# Mutating a nanobody against a Paenibacillaceae methyltransferase domain-containing protein

The surface this nanobody covers is made mostly of helices and loops, with hydrophobic side chains lying among charged and polar ones. It belongs to a methyltransferase domain-containing protein from Paenibacillaceae.

Target sequence: MKSNDSLLFLKSFVKSPKKVGSIIPSSRFLANAMVKQASWQENMTVAELGAGTGAITRYIQKNAHKSTIVLLFEMDQTMRTILQNEYPNFTSYPNAASLMNTMRNEGIDELDYIFSGLPFFNFERTLRTTLIEQIHQALKPGGQFIAFQYSLKMKKQLSEKFIIEKIVFVPLNIPSAYVYVCRKKESNN

Starting nanobody: EVQLVESGGGLVQAGGSLRLFCAASGFIDSTDPRAWLRQAPGKRREWVAMIFERGTTVYADSVKDRFTISRDNAKNTVSLQMNSLKPEDTAIYFCAAFDLFFGLSESAITHWGQGTQVTVSS

In silico complex, binder last:
């Protein structure tokens, strides 16, 4: 049944809603719009949650300095193997809910940016809350969580933990996408 | 507009080899994944091989170790080397391009070629 496993593997990477016509080129604009929210500098540490097919990962690779440490999180083992082969300078891990444990094991104290394509609103409430708390804890003061969602339904919950600096509307196909740019409150200096 | 054009099909005896080519005209991101799919008479379309931007490949079990997909990003071309061909490989072969945001299923294919016939005689 290996062919059934391969087919299930391919289907498990569908992150986006159904494509409609020739509106599709804007999906590259979504990934680029997310990655361009970051000010890329030397010696940064970043994570991507729900790396999937690498649609966002590709733009992280294009913009990141060589000194940047990139942690990728993707639950599907076959997709992690593809990501490891496509991005050998990045390190991939399975469970975004273990973000803080992974960072501790790698000797990383804090992240500059976290990018996410995870469908938070679709997660069970306990998992969603756990992920948001770990994202907040993992970021440096002033660090940013940059995530796309297909609705504004996460606005209230994200605003409880972060300063939402902006929500960028990306006029994709149906449904439209929103890029949340969330900042962890800076330290009182 | 982007157009994918397959070539290299034909008639070949079982055990033989054939090389298919796919060229893109117009603009298409040369870094997107490319695939070959095939459809035999009276059968559903099935995927055959896929290649990612940096050369990672995935094959259907029925063609693994016999077929090799490769790409030339500078020329925006993809090829399929088919060795040890069997009558069961007889099909129309299609080149396809994906949008990564819609996954890797047939419904995520943004562009198709017209197909090229491969016929393997026993």

Nothing here is measured in a lab: the structures are computed, and so is the effect of each mutation. Numbering runs sequentially along each chain, without an antibody scheme. Each variant is compared with the parent sequence, meaning the best design up to that point.

## 1. F52L

The first mutation is F to L at position 52, in CDR2, where the ring rests against target I82 and E86. At a glance, the prediction is that it hurts binding. The variant cannot be placed reliably on the target, perhaps because leucine covers less of that helix than a flat ring does. F52 stays.

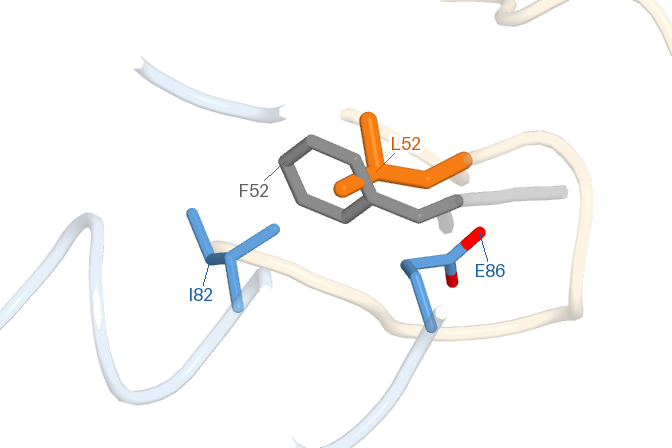
F52L beside target I82 and E86, with the old side chain in gray, the new one in orange and target residues in blue. In every panel, a dashed line is a polar contact in that particular model; a bond that most other predictions lack is treated as absent in the text.

## 2. L100P

L to P at position 100 replaces a CDR3 leucine that contacts target T53 and A55 and hydrogen-bonds to T53 through its backbone. When proline is introduced, the modelled complex is tighter, and this becomes the parent sequence.

Proline only grazes target T53, but the binder resettles. Its E53 forms a salt bridge with target R58, its V58 meets target I82, and its D99 bonds to the backbone of target S27. Binder D29 and W47 lose their packing against target R28 and L10. A more compact residue may allow this better seating.

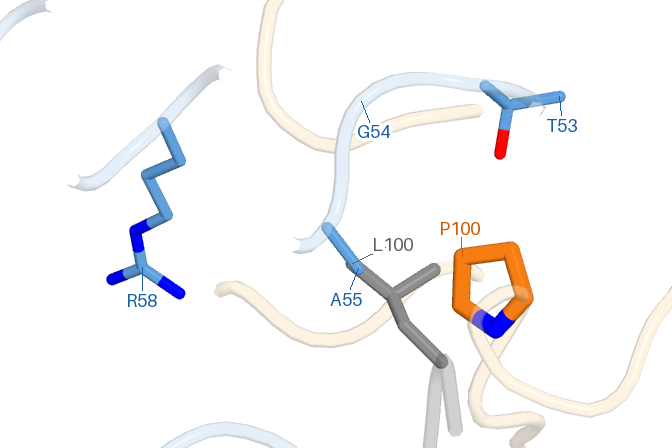
L100P with target T53, G54, A55 and R58.

## 3. L104V

L to V at position 104 shortens a CDR3 side chain that now lies against target M79. Carrying valine, the nanobody is predicted to bind about as well as the parent sequence. Valine finds no consistent partner, and the shifted binder loses the bond from its D99 to the backbone of target S27. The M79 contact seems to contribute little, though L104 is retained.

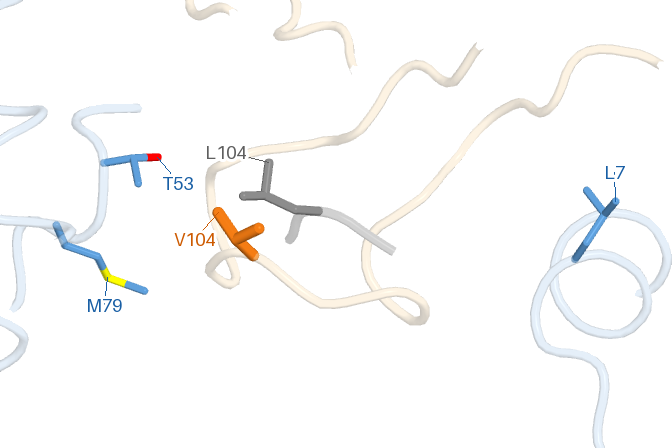
L104V with target L7, T53 and M79.

## 4. D99Q and F101M

This variant pairs D to Q at position 99 with F to M at position 101. The aspartate hydrogen-bonds to target S27, while the ring sits among target S27, L30, A55, I56 and F148. Following both mutations, computed binding is essentially unaltered.

Although the binder moves, glutamine keeps a hydrogen bond to target S27 and methionine covers the same hydrophobic residues. Each plausibly does its predecessor's job, and neither is carried forward.

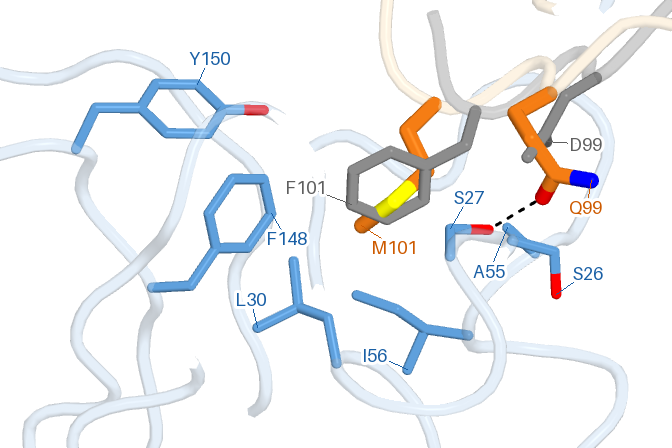
D99Q and F101M with target S26, S27, L30, A55, I56 and F148.

## 5. T56N and V58T

Here CDR2 takes T to N at position 56 and V to T at position 58. Both old residues touch target I82, and the threonine also lies against target N85 and E86, bonding to E86 through backbone and side chain. Adding the pair is expected to make binding much weaker.

No dependable bound structure emerges. Both mutations put more polarity beside target I82, which may be costly, but this variant cannot apportion the blame. Both are dropped.

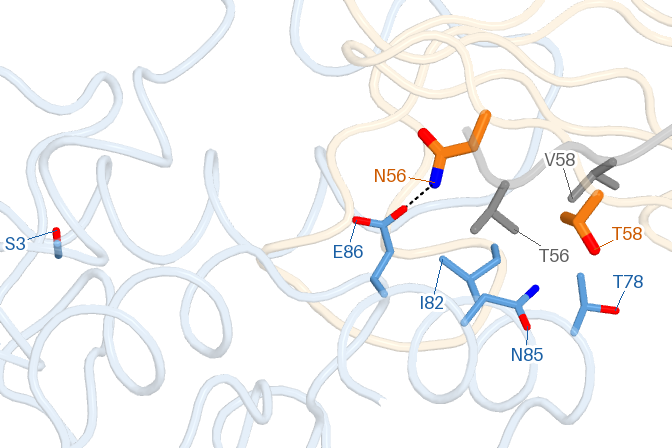
T56N and V58T with target T78, I82, N85 and E86.

## 6. T56V and F102R

T to V at position 56 removes the hydroxyl that bonds to target E86, and F to R at position 102 replaces a CDR3 ring touching target V14. On a quick reading of the prediction, the pair hurts binding badly. The binder's placement becomes uncertain. A lost hydrogen bond, a charge beside a hydrophobic residue, or both could be responsible, and the parent sequence stands.

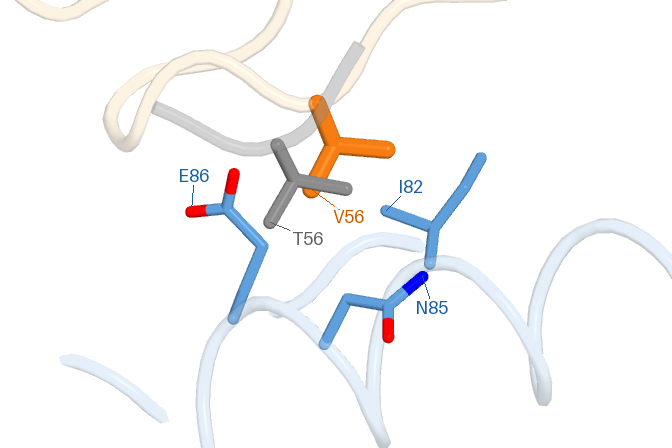
T56V with target I82, N85 and E86.

## 7. T56H

T to H at position 56 changes only the threonine lying against target I82, N85 and E86. With histidine introduced, the predicted complex is far weaker. There are no trustworthy new contacts to inspect. Histidine can form hydrogen bonds, but its ring probably cannot match threonine's fit, so T56 stays.

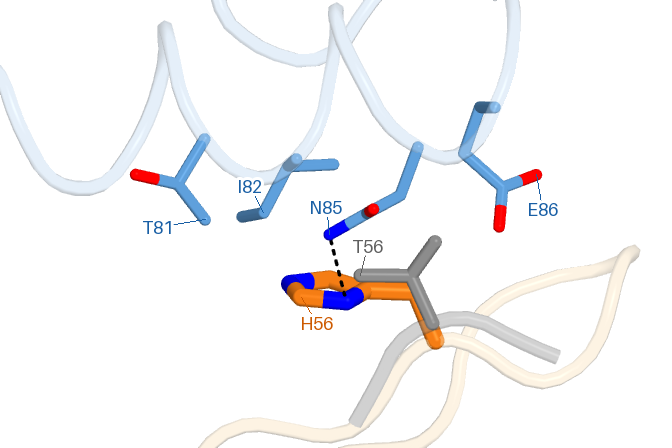
T56H with target T81, I82, N85 and E86.

## 8. T56N

T to N at position 56 now comes alone, exchanging the hydroxyl that bonds to target E86 for an amide. Carrying it, the nanobody is predicted to be a much weaker binder than the parent sequence. It has no well-defined position on the target and is set aside. Asparagine is thus enough for a large loss without V58T, suggesting that polarity needs the appropriate geometry here.

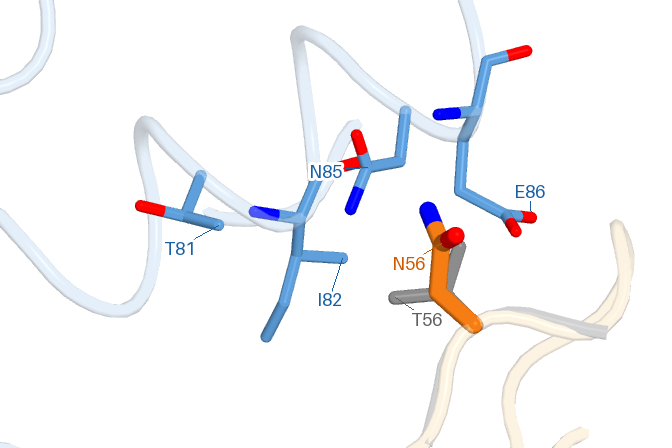
T56N laid onto the earlier design's pose, with target T81, I82, N85 and E86.

## 9. S107E

S to E at position 107 alters a CDR3 serine that just brushes target K11. Following this mutation, modelled binding is enhanced, and the variant becomes the parent sequence.

Glutamate makes only glancing contact with target K15 and K19, while a shift brings binder T110 against target I24. Attraction to the lysines is a reasonable guess, although no salt bridge appears.

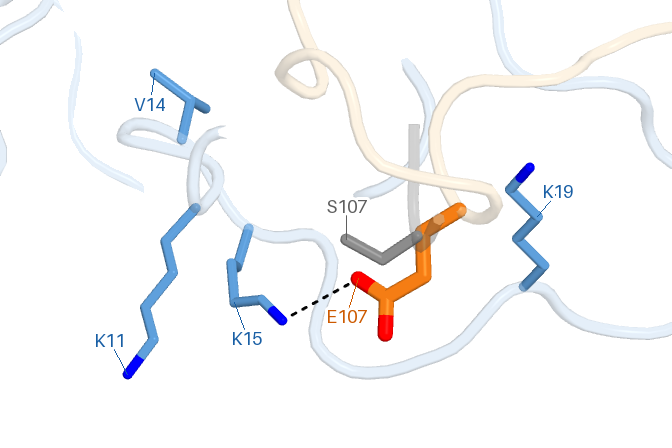
S107E with target K11, V14, K15 and K19.

## 10. T56R

T to R at position 56 puts a long, positive side chain where threonine meets target I82, N85 and E86. Adding it should, by the prediction, weaken binding severely. No convincing complex results. Any attraction to target E86 apparently fails to replace threonine's close fit, and the mutation is discarded.

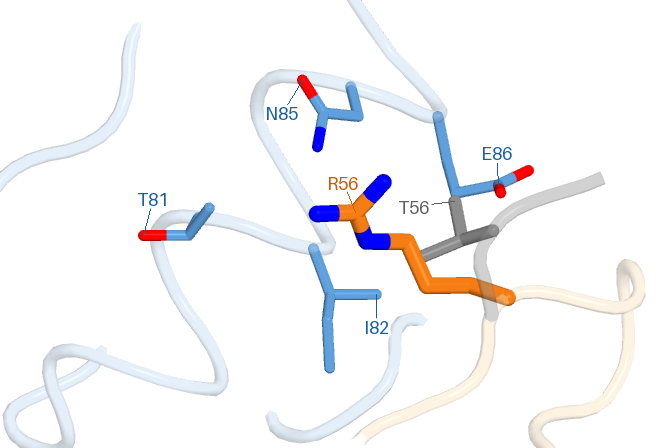
T56R with target T81, I82, N85 and E86.

## 11. T56S

T to S at position 56 keeps the hydroxyl but removes the methyl from the residue facing target I82, N85 and E86. A first look at the computed result says this hurts binding, though less than the other replacements so far.

In the shifted complex, serine still bonds to target E86 through backbone and side chain, and binder R54 gains a bond to that residue's backbone. The packing against target I82 and N85 is gone, however, which suggests that the methyl matters in itself. Threonine is kept.

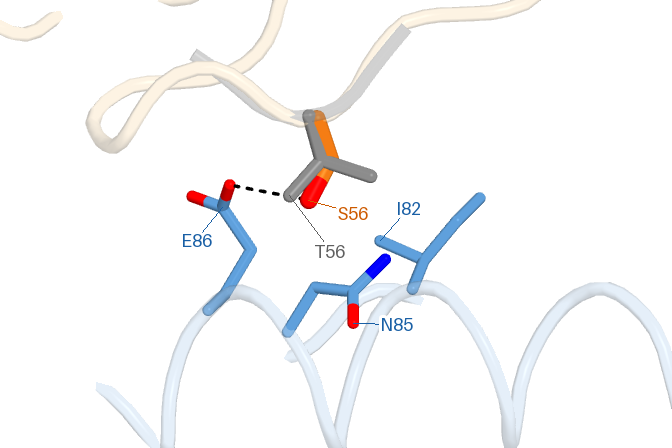
T56S with target I82, N85 and E86.

## 12. G55I

G to I at position 55 gives a branched side chain to a CDR2 residue that skims target E86. When it is introduced, the modelled complex is much weaker. The binder has no reliable placement. The loop may need glycine's backbone freedom, or may simply lack room, and G55 remains.

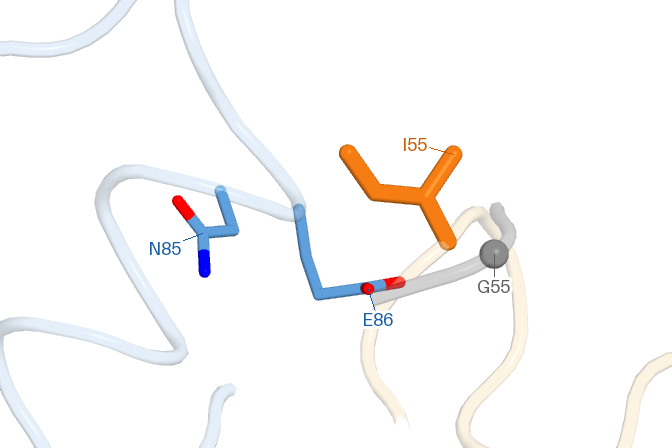
G55I with target N85 and E86.

## 13. F101I

F to I at position 101 replaces the ring now contacting target V14, S27, L30, A55 and F148. Carrying isoleucine, the nanobody is expected to bind much like the parent sequence.

Isoleucine keeps all those partners except V14. As the binder shifts, its D99 settles against target S27 and its T110 leaves target I24. This patch appears not to require an aromatic ring, but the mutation is not adopted.

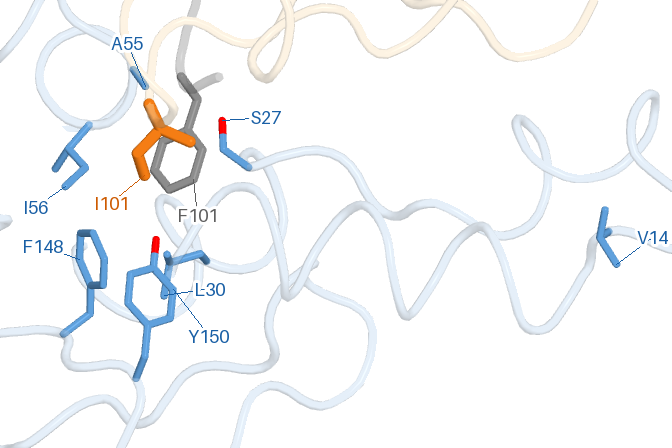
F101I with target V14, S27, L30, A55 and F148.

## 14. P100T

P to T at position 100 exchanges the proline that lightly touches target T53. Following the mutation, predicted binding is about the same. Threonine rests against target T53 and bonds to the backbone of target A55, without net benefit. Proline's earlier advantage over leucine may therefore owe more to size than to rigidity. P100 stays.

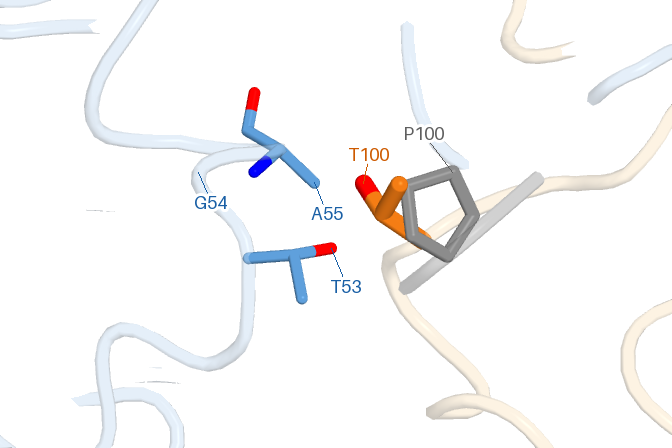
P100T with target T53, G54 and A55.

## 15. T56K

T to K at position 56 places a flexible, positive side chain where threonine contacts target I82 and N85 and bonds to E86. Adding lysine is predicted to make binding far weaker. Its contacts cannot be assigned with confidence. As with arginine, opposite charge seems a poor substitute for a short, snug side chain, and the parent sequence is unchanged.

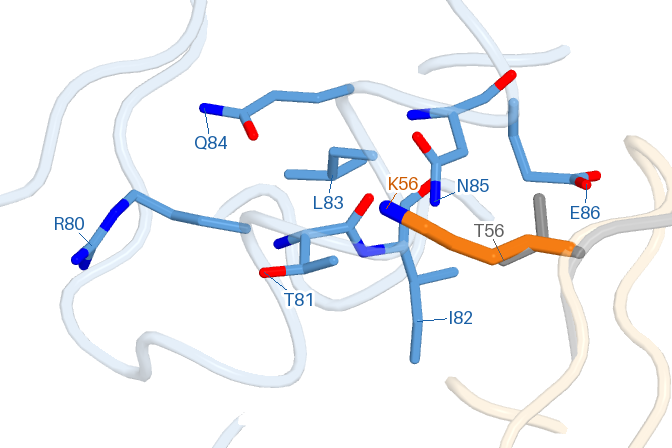
T56K laid onto the earlier design's pose, with target residues R80 through E86.

## 16. R54E

R to E at position 54 reverses a CDR2 charge. The arginine hydrogen-bonds to target Q61, lies along target E86 and Y87, and bonds to E86 through its backbone. In brief, the reversal looks very damaging to predicted binding. No clear bound arrangement remains. Repulsion from target E86 and loss of arginine's reach are both plausible causes, and R54 is retained.

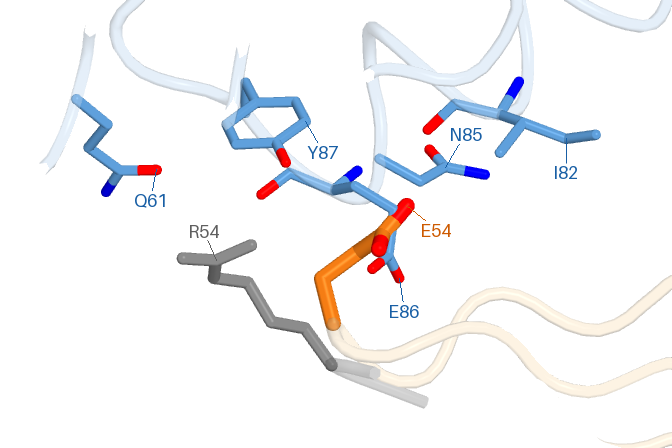
R54E laid onto the earlier design's pose, with target Q61, E86 and Y87.

## 17. V58L and F101L

V to L at position 58 comes with F to L at position 101. The valine touches target I82, and the ring contacts target V14, S27, L30, A55 and F148. When both leucines are introduced, the computed complex is much tighter, making this the parent sequence.

Binder L58 reaches target L10, while L101 keeps target S27, A55 and F148. The binder repositions and its framework engages: its L37 meets target V14, its R44 lies against target F13, and its R45 forms a backbone-to-backbone hydrogen bond with target V14. These contacts may outweigh losing the salt bridge from binder E53 to target R58 and the packing of binder T110 against target I24. Neither mutation is tested alone, so the credit belongs to the pair.

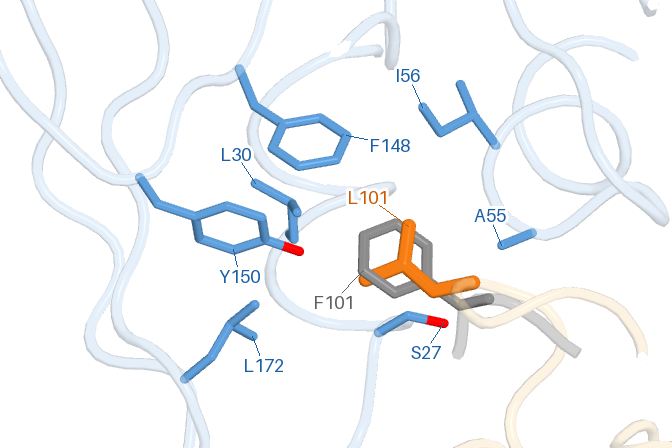
F101L with target S27, L30, A55, I56 and F148.

## 18. D29S and G55T

D to S at position 29 changes a CDR1 residue in marginal contact with target R28. G to T at position 55 replaces a glycine whose backbone now bonds to target E86. Carrying both, the nanobody is predicted to bind far more weakly than the parent sequence.

The complex is too uncertain to interpret. G55I makes the lost glycine the likelier cause, though D29S may contribute. Neither is kept.

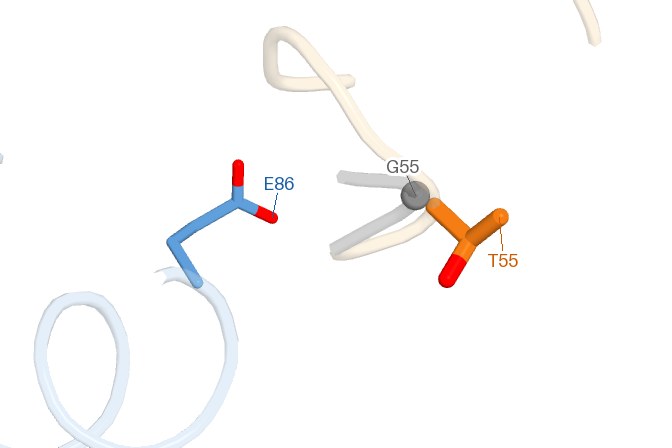
G55T with target E86.

## The best design and what this target wants

Variant 17 is the best overall, carrying V58L, L100P, F101L and S107E. Its predicted binding is far better than that of the starting nanobody, with moderate confidence in the modelled interface.

Final sequence: EVQLVESGGGLVQAGGSLRLFCAASGFIDSTDPRAWLRQAPGKRREWVAMIFERGTTLYADSVKDRFTISRDNAKNTVSLQMNSLKPEDTAIYFCAAFDPLFGLSEEAITHWGQGTQVTVSS

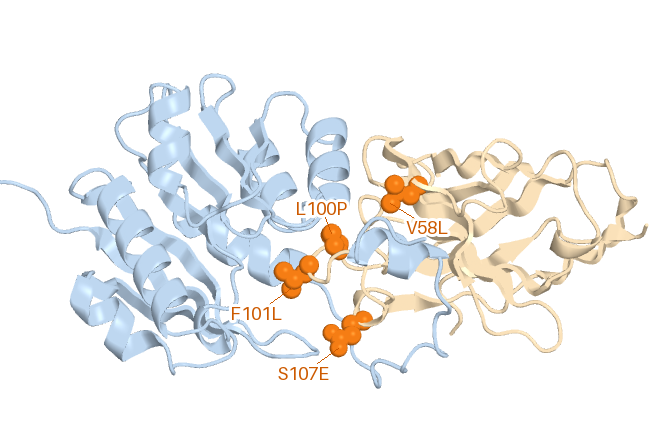
The whole final complex, with the target in pale blue, the binder in pale orange and side chains that differ from the start as orange spheres.

The predictions favor a CDR2 closely fitted to target I82, N85 and E86. On the binder, that means an aromatic ring at 52, arginine at 54, glycine at 55 and threonine at 56, which supplies both hydrogen bonding and packing.

CDR3 is more tolerant. The predictions favor a compact residue at 100 and accept several hydrophobic side chains at 101, facing target A55 and F148. They prefer glutamate to serine at 107, near the target's lysines. Paired leucines at binder 58 and 101 are strongly favored, in an arrangement that brings the framework against target F13 and V14.

The binder changes to avoid, by these predictions, are leucine at 52, a negative charge at 54, a branched side chain at 55 and replacement of threonine at 56, even by a positive residue that looks complementary to target E86.